# Antibody side chains at a thioredoxin interface

The target is a eukaryotic thioredoxin: MQSIKNMREFENFLKNAGSKLVVVDFSAKWCGPCKRIGPVVHEMAMRYENVVFANVDVDAAAEVACSCQVKAMPTFQMYKESQKIFEFCGADAKKLEEKIQELI

Starting antibody Fv, numbered sequentially along each chain: VH: QVQLVQSGAEVKKPGASVKVSCKASGYTFEDYKINWMRQAPGQGLEWMGWIQIAYEVPKYADKFQGRVTFTLDTSISTAYMELSRLRSDDTAVYYCARGTDPKTSYLSYWGQGTLVTVSS VL: DVVMTQSPLSLPVTLGQPASISCRSSQSLLDIKGNNDLHWYLQKPGQSPQLLIYKASNRASGVPDRFSGSGSGTDFTLKISRVEAEDVGVYYCMQDKLFTKTFGQGTKLEIK

Structure prediction before any mutation:
Amino acid sequence: MQSIKNMREFENFLKNAGSKLVVVDFSAKWCGPCKRIGPVVHEMAMRYENVVFANVDVDAAAEVACSCQVKAMPTFQMYKESQKIFEFCGADAKKLEEKIQELI
Amino acid sequence: QVQLVQSGAEVKKPGASVKVSCKASGYTFEDYKINWMRQAPGQGLEWMGWIQIAYEVPKYADKFQGRVTFTLDTSISTAYMELSRLRSDDTAVYYCARGTDPKTSYLSYWGQGTLVTVSS
Amino acid sequence: DVVMTQSPLSLPVTLGQPASISCRSSQSLLDIKGNNDLHWYLQKPGQSPQLLIYKASNRASGVPDRFSGSGSGTDFTLKISRVEAEDVGVYYCMQDKLFTKTFGQGTKLEIK
């Protein structure tokens, strides 16, 4: 699971995913809900071979979080062909899995 | 050949902490998660969480968040579960367990259990 | 979170007769690969739990073929075609669809 540090890495990550579904997890170290769902997202990234996952620490990569208009943590944004196709906020592993299944 | 051997029974007073060990053998320790469960006397099984060993990343069940800590000593292939601020209803047998292979989540190998008794 | 409900909680059975245990979940356990993330365990008296059935219907290694699992989504069944004395213990279903785990309350199987 790649940690995205700046806009160049973000844009390259989306481009390199090809036709695969991309899930971007926007989080912060101070975010309790982020800490609780993070291990589950990490397991999804290891097991879902047709989905590409990235993490953006909103404090360390503030320009990426700002550019992606992130307002709350955690936020999950889903991309295909470098286009955002879905977004939701909250530490909801069930919703995350359901949306991955729908959009894959 | 896969074995999980746990530390011996413990008796604790309310308010104390307990640290249960789970020593692994017969496989590459770092490739797997270790799960922790407990079972109060006459009660069912309750999942407490797991630790991803390679990254040292724990996931705790919500009920235990803030009271349980999972740690590792990879040099001796050992996982630890520490439960703090013990209460009488923490009296249980505590189990560690591992999946069949690195990608499975269901539990195939179980430790023998460690009885922790919390009494005044 | 996912709630797992077993029935019956107590199951007295005559030796040699069939037994059936039901498990229901509050949410679908069908994952994105099409597997049901529902598993069955047996805890014999004085022992650690042992895996019987994984992914709803697959027998674990060494488990006799008199044990079978079925079901999908939210409703699952464990069947024992002919109960033997060694089958005594507590049976648990367990879900792990989102990499966290919930056990059912357990079904105590006894020979009457």
């Amino acid at each position: 699971m790649q940690s995205i540090k700046n806009m160049r890495e973000f844009e390259n990550f989306l481009k390199n995913a090809g036709s695969k579904l991309v899930v971007v997890d926007f989080s912060a170290k101070w975010c309790g809900p982020c800490k609780r769902i993070g291990p589950v997202v990490h397991e999804m990234a290891m097991r879902y071979e047709n989905v590409v996952f990235a993490n953006v620490d909103v404090d360390a990569a503030a320009e990426v979080a700002c550019s992606c208009q992130v307002k709350a943590m955690p936020t999950f944004q889903m991309y295909k062909e470098s286009q955002k196709i879905f977004e939701f906020c909250g530490a909801d592993a069930k919703k995350l899995e359901e949306k991955i299944q729908e959009l894959i | 050949q896969v074995q999980l051997v746990q530390s011996g029974a413990e008796v604790k007073k309310p308010g104390a902490s307990v640290k249960v060990s789970c020593k692994a053998s017969g496989y590459t320790f770092e490739d797997y998660k270790i799960n922790w469960m407990r079972q109060a006397p006459g009660q069912g099984l309750e999942w407490m969480g797991w630790i991803q060993i390679a990254y040292e990343v724990p996931k705790y069940a919500d009920k235990f968040q803030g009271r349980v800590t999972f740690t590792l000593d990879t040099s001796i292939s050992t996982a630890y579960m520490e439960l703090s601020r013990l209460r009488s209803d923490d009296t249980a047998v505590y189990y560690c367990a591992r999946g069949t292979d690195p990608k499975t989540s269901y539990l195939s190998y179980w430790g023998q259990g460690t009885l922790v008794t919390v009494s005044s | 979170d996912v709630v797992m409900t077993q029935s019956p909680l107590s199951l007295p059975v005559t030796l040699g007769q069939p037994a059936s245990i039901s498990c229901r979940s509050s949410q679908s356990l069908l994952d994105i690969k099409g597997n049901n993330d529902l598993h069955w365990y047996l805890q014999k008296p004085g022992q650690s739990p042992q895996l019987l059935i994984y992914k709803a219907s697959n027998r674990a290694s060494g488990v006799p073929d008199r044990f079978s699992g079925s079901g999908s989504g939210t409703d699952f069944t464990l069947k024992i075609s002919r109960v033997e004395a060694e089958d005594v213990g507590v049976y648990y279903c367990m879900q792990d669809k989102l990499f966290t785990k919930t056990f059912g309350q357990g079904t105590k199987l006894e020979i009457k």

Every structure and binding effect described here is a computed prediction, not a measurement.

## CDR-H2, CDR-L3 and CDR-H3

Q: Heavy P58, in CDR-H2, only grazes target P39. With the starting design as the reference, how does heavy P58Q affect the favourability of binding?

A: It goes up sharply in the prediction, and this design becomes the reference. Heavy Q58 still only grazes target P39, but heavy Y55 gains contact with target M46. Removing the rigid proline may let the loop settle against the helix.

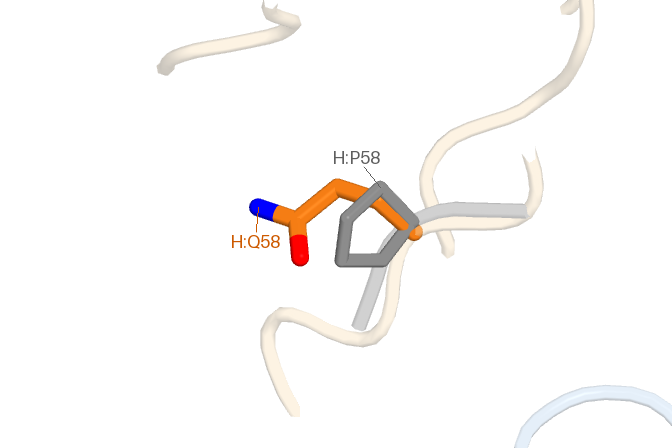
Heavy P58Q is shown with the old side chain gray and the new one orange; target residues, blue in close-ups, are too distant to appear here. Dashes in these pictures mark polar contacts in a single prediction; the text follows the consensus of the predictions, so the two can differ.

Q: Light L98, in CDR-L3, rests against target A93, K94 and E97. Would light L98A make the complex more or less stable?

A: Far less stable, as modelled, so the reference stays. No reliable binding position emerges. Alanine is probably too short to cover this stretch of helix.

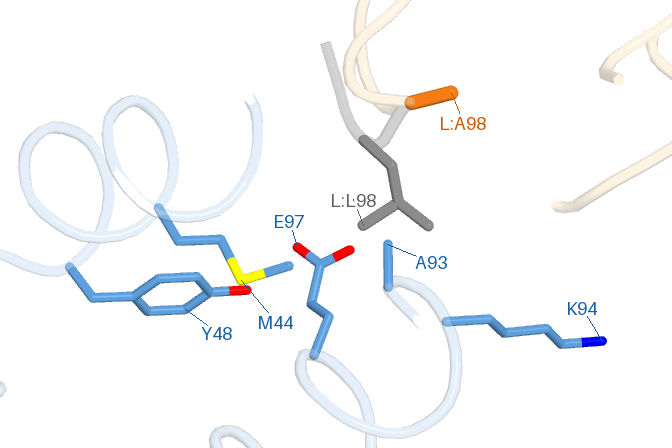
Light L98A is shown with target M44, Y48, A93, K94 and E97.

Q: Heavy S105, in CDR-H3, has no consistent contact with the target. How does the heavy S105D design bind compared with the reference?

A: Better, by prediction, and the reference now carries heavy P58Q and S105D. The aspartate forms a salt bridge with target R47, against which heavy K103 now also packs, while light Q27 loses target K94. The charge pairing seems to outweigh repulsion from nearby target E43.

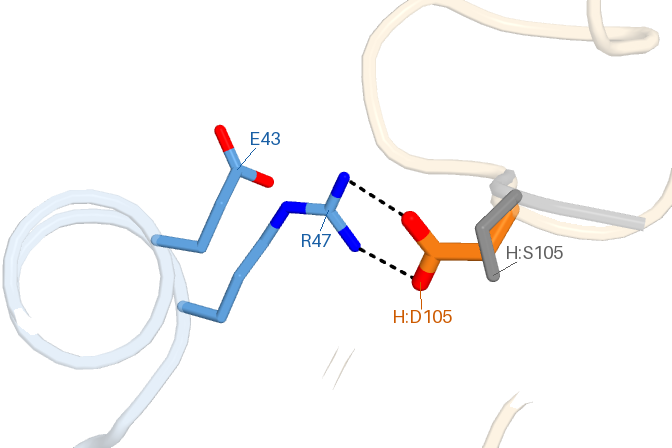
Heavy S105D is shown with target E43 and R47.

Q: Heavy Q52, in CDR-H2, hydrogen-bonds to target E43 and lies against target M46. Does the heavy Q52E design bind more tightly or more loosely than the reference?

A: Neither; it is expected to bind about as well, and the change is not kept. Glutamate hydrogen-bonds to target H42 instead, which may offset the lost contacts and the like charge of target E43.

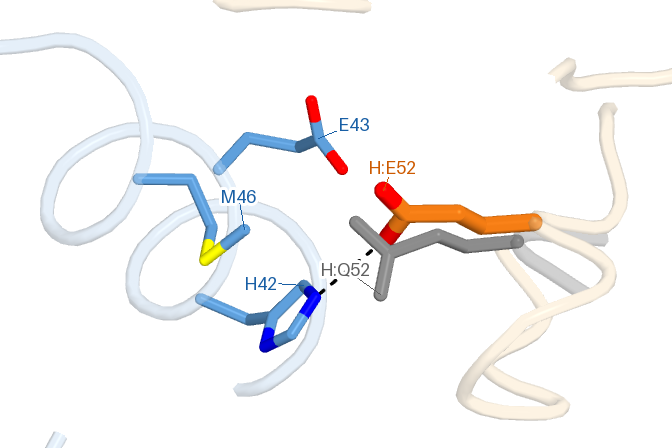
Heavy Q52E is shown with target H42, E43 and M46.

## CDR-L1 and CDR-L3

Q: Light D31, in CDR-L1, makes only glancing contact with target E97. What does light D31S do to predicted affinity?

A: It falls steeply, and the reference stands. The antibody docks differently, leaving the serine without a lasting target contact. The aspartate's faint contact does not explain so large a loss.

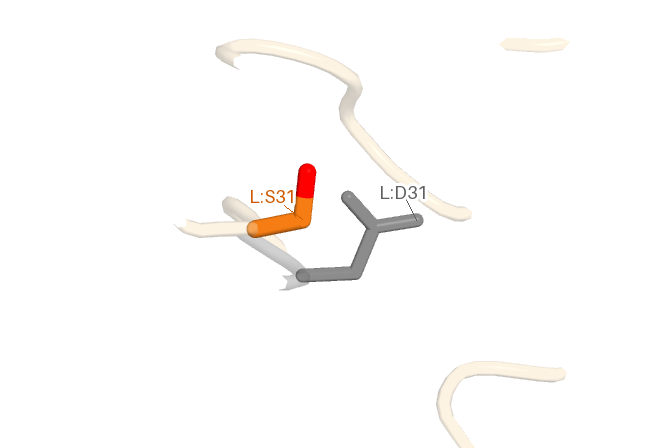
Light D31S is shown with the old binder overlaid on the new pose and no target residue close enough to draw.

Q: Light L98 lies along target A93, K94 and E97. Is complex formation favoured or disfavoured by light L98Y?

A: Strongly disfavoured in the computation, so leucine stays. The antibody takes another position, with tyrosine against target A62 and C66. Since alanine also fares badly, the original site seems to require a particular size and shape.

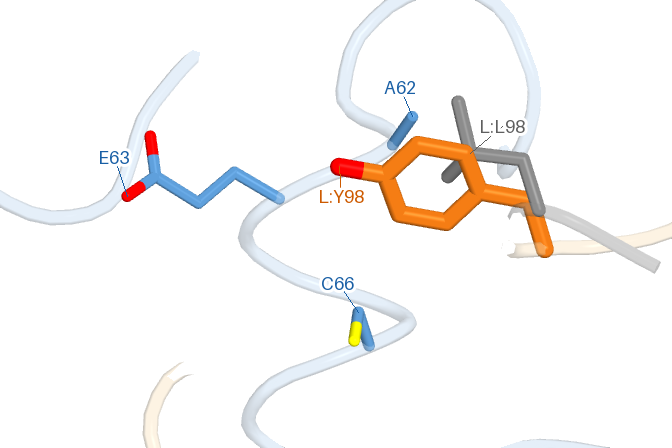
Light L98Y is shown with target A62, E63 and C66, the old binder overlaid on the new pose.

Q: Light K97, in CDR-L3, forms a salt bridge with target E97. How does light K97R affect the favourability of binding?

A: It is predicted to be about the same, and lysine is retained. Arginine keeps the salt bridge, although light I32 loses contact with target Y48. Positive charge may matter more here than which side chain supplies it.

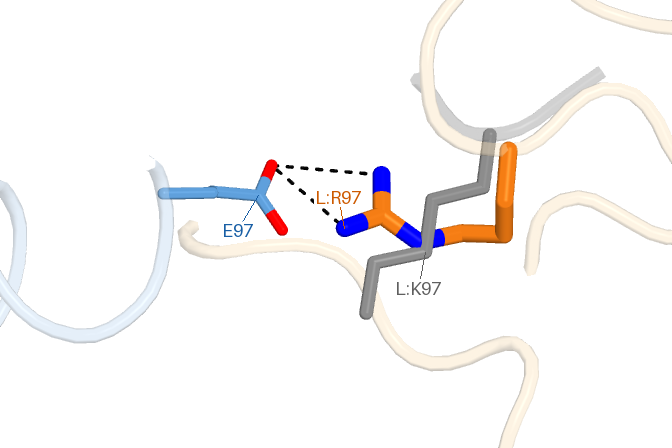
Light K97R is shown with target E97.

## CDR-H2 and CDR-L1

Q: Heavy Q52 meets target E43 through a hydrogen bond and target M46 through packing. Does binding get worse or better with heavy Q52N?

A: Neither, according to the prediction, so the reference is unchanged. The shorter amide keeps the hydrogen bond but no longer packs against target M46. Together with the glutamate result, this suggests that the packing contributes little.

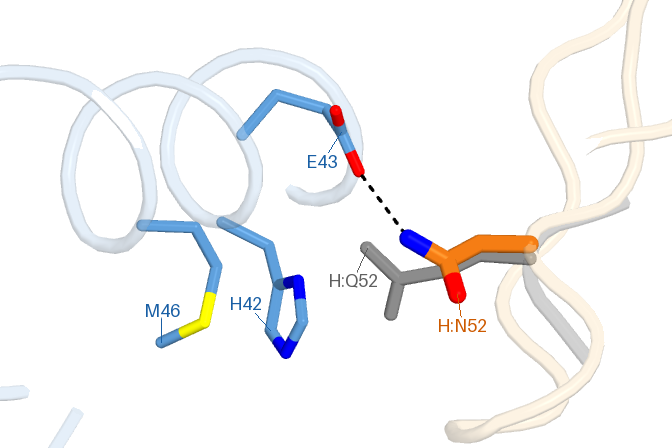
Heavy Q52N is shown with target H42, E43 and M46.

Q: Light I32, in CDR-L1, nestles against target Y48, I100 and Q101. With light I32S, would the complex be more or less stable?

A: The modelled complex is less stable, and isoleucine stays. In a different pose, serine touches target S67 and hydrogen-bonds to its backbone. A small polar residue probably cannot replace the hydrophobic packing at the original site.

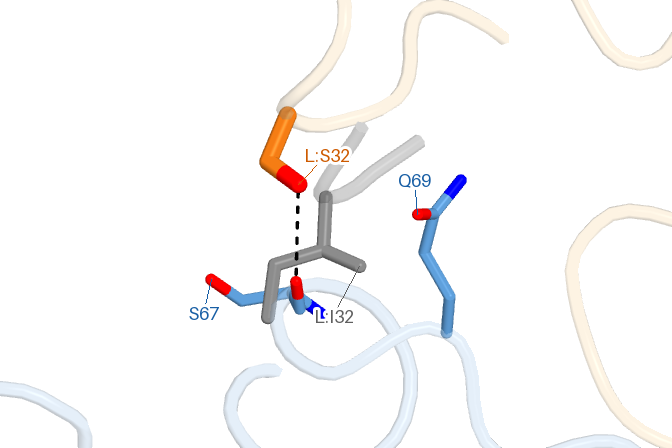
Light I32S is shown with target S67 and Q69, the old binder overlaid on the new pose.

Q: Heavy K59, in CDR-H2, hydrogen-bonds to the backbone of target R36 and lies across target P39 and V40. Does the heavy K59Y design bind more tightly or more loosely?

A: Far more loosely, by prediction, and the change is dropped. No pose can be assigned with confidence. A rigid ring may be unable to mimic lysine, whose flexible stem can pack while its tip donates a hydrogen bond.

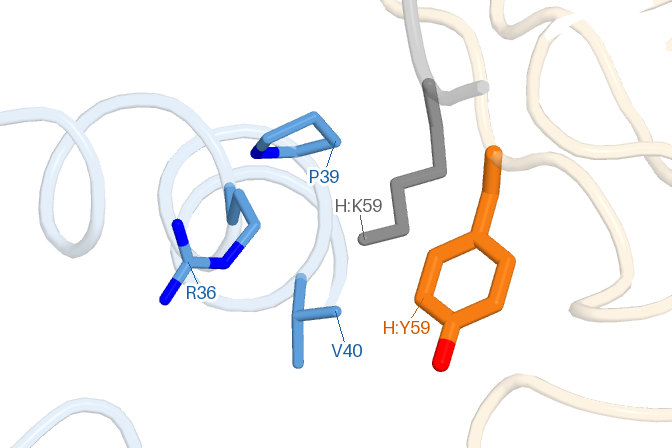
Heavy K59Y is shown with target R36, P39 and V40.

Q: Light K33, in CDR-L1, just brushes target R47. How does predicted affinity respond to light K33N?

A: It drops sharply, so the reference keeps lysine. The antibody sits differently, with asparagine hydrogen-bonded to target Q69. The original contact offers no clear explanation for the loss.

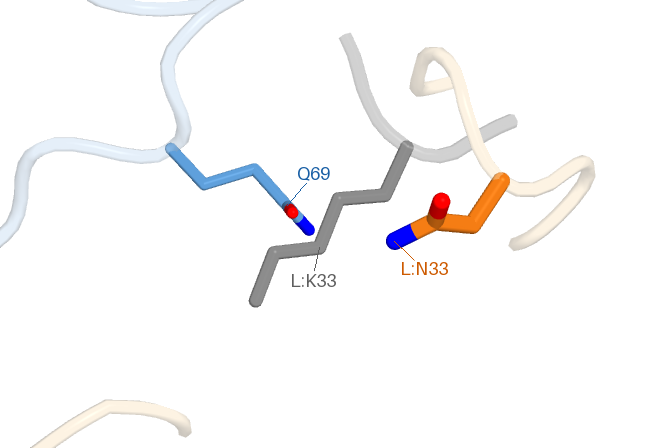
Light K33N is shown with target Q69, the old binder overlaid on the new pose.

Q: Heavy Y55, in CDR-H2, leans on target H42 and M46. Does heavy Y55S favour or disfavour complex formation?

A: Formation is predicted to be heavily disfavoured, and tyrosine stays. The pose changes, leaving serine only marginally in touch with target P33 and M73. The aromatic ring likely provides a broad packing surface that serine lacks.

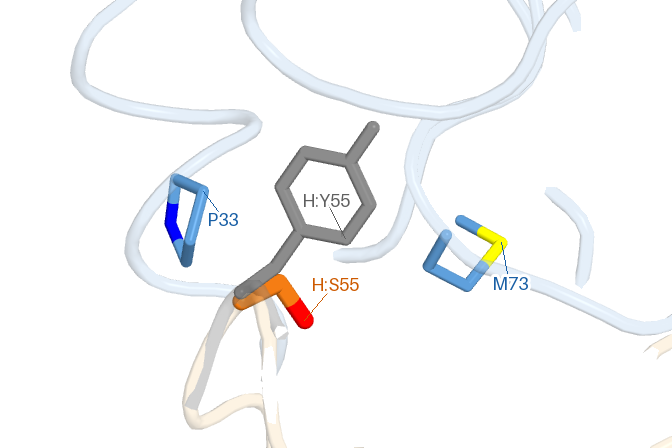
Heavy Y55S is shown with target P33 and M73, the old binder overlaid on the new pose.

Q: Heavy K59 spans target P39 and V40 and bonds to the backbone of target R36. What happens to the favourability of binding with heavy K59H?

A: Computed favourability goes far down, and the reference holds. The pose shifts, and histidine meets target W30. Heavy K33 stops packing against target E43 and leaves the vicinity of target R47, while heavy Q52 loses its hydrogen bond to target E43. Like tyrosine, histidine probably lacks the flexible reach and dependable charge of lysine.

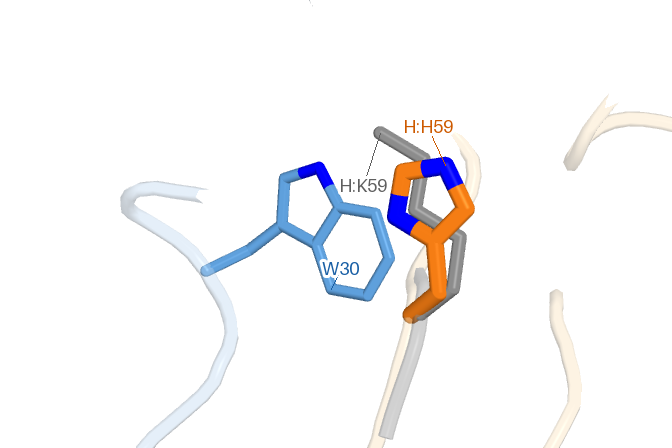
Heavy K59H is shown with target W30, the old binder overlaid on the new pose.

## CDR-L3, CDR-H2 and CDR-H1

Q: Light L98 covers target A93, K94 and E97. Would light L98I leave the complex more or less stable?

A: Less stable in the prediction, so leucine remains. The antibody docks elsewhere, with isoleucine against target A65 and C66. The loss is milder than with alanine or tyrosine, suggesting that similar size and hydrophobicity help but that the position of the branch also matters.

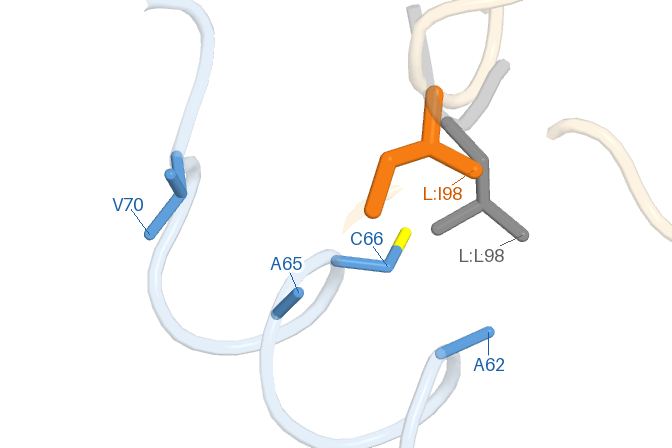
Light L98I is shown with target A62, A65, C66 and V70, the old binder overlaid on the new pose.

Q: Heavy Q58 skims target P39. Does the heavy Q58T design bind more tightly or more loosely than the reference?

A: It is expected to bind about equally well, and glutamine is kept. Threonine also only skims target P39. The earlier gain may therefore owe more to removing proline than to adding glutamine.

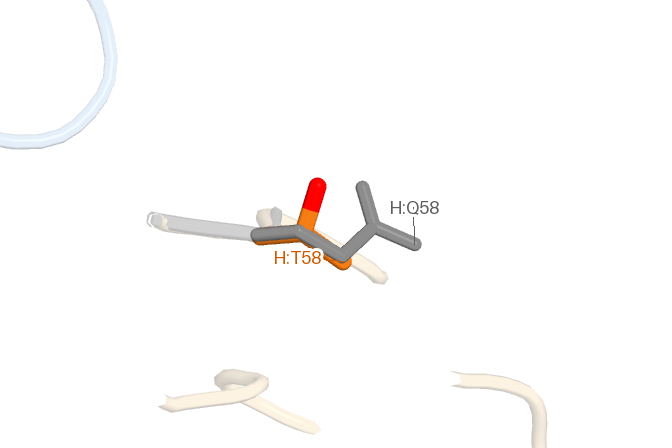
Heavy Q58T is shown with no target residue close enough to draw.

Q: Heavy K33, in CDR-H1, packs against target E43 and forms a salt bridge with it, close to the like charge of target R47. How does heavy K33Y change predicted affinity?

A: It falls a long way, and the reference stays. In a different pose, tyrosine hydrogen-bonds to the backbone of target K71. The salt bridge is probably worth more than any relief from repulsion by target R47.

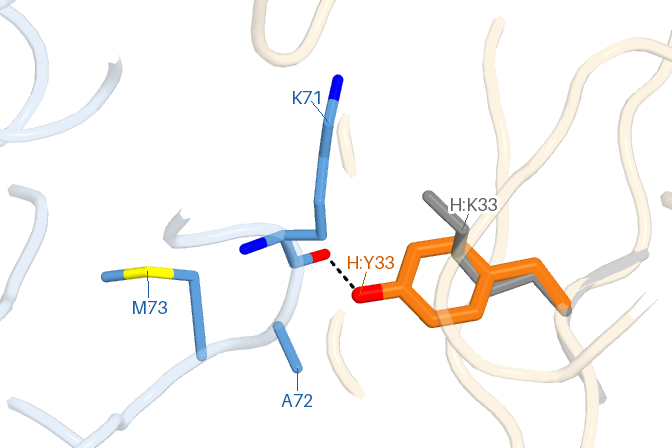
Heavy K33Y is shown with target K71, A72 and M73, the old binder overlaid on the new pose.

## The whole interface

The best design carries heavy P58Q and S105D and is predicted to bind far better than the start, with a confidently modelled interface: VH: QVQLVQSGAEVKKPGASVKVSCKASGYTFEDYKINWMRQAPGQGLEWMGWIQIAYEVQKYADKFQGRVTFTLDTSISTAYMELSRLRSDDTAVYYCARGTDPKTDYLSYWGQGTLVTVSS VL: DVVMTQSPLSLPVTLGQPASISCRSSQSLLDIKGNNDLHWYLQKPGQSPQLLIYKASNRASGVPDRFSGSGSGTDFTLKISRVEAEDVGVYYCMQDKLFTKTFGQGTKLEIK

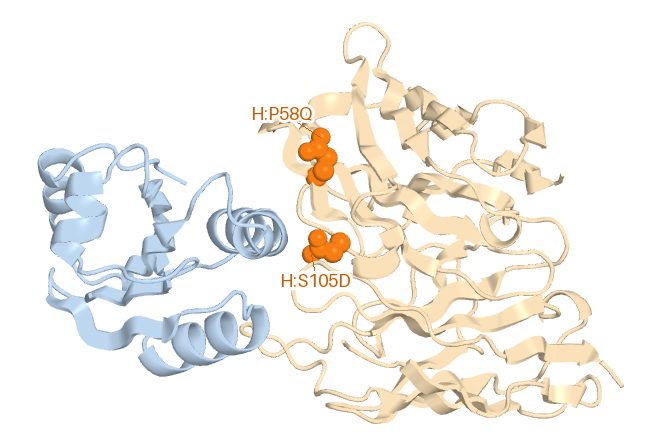
The final complex is shown with the target pale blue, the binder pale orange, and the side chains changed by heavy P58Q and S105D as orange spheres.

On this largely helical face of thioredoxin, the predictions favour matched charges: heavy K33 opposite target E43, heavy D105 opposite target R47, and lysine or arginine at light 97 opposite target E97. They also favour well-fitted packing, with an aromatic ring at heavy 55, a long, flexible lysine at heavy 59, a hydrophobic side chain at light 32, and leucine in particular at light 98. Heavy W50, V57 and K103 and light F99 also line the modelled interface, but no design tests them.

Heavy 52 accepts glutamine, glutamate or asparagine, and heavy 58 accepts glutamine or threonine. The predictions argue against proline at heavy 58, rings in place of heavy K33 or K59, and serine in place of heavy Y55 or light I32. They also favour keeping light D31 and K33, even though these hardly reach the target.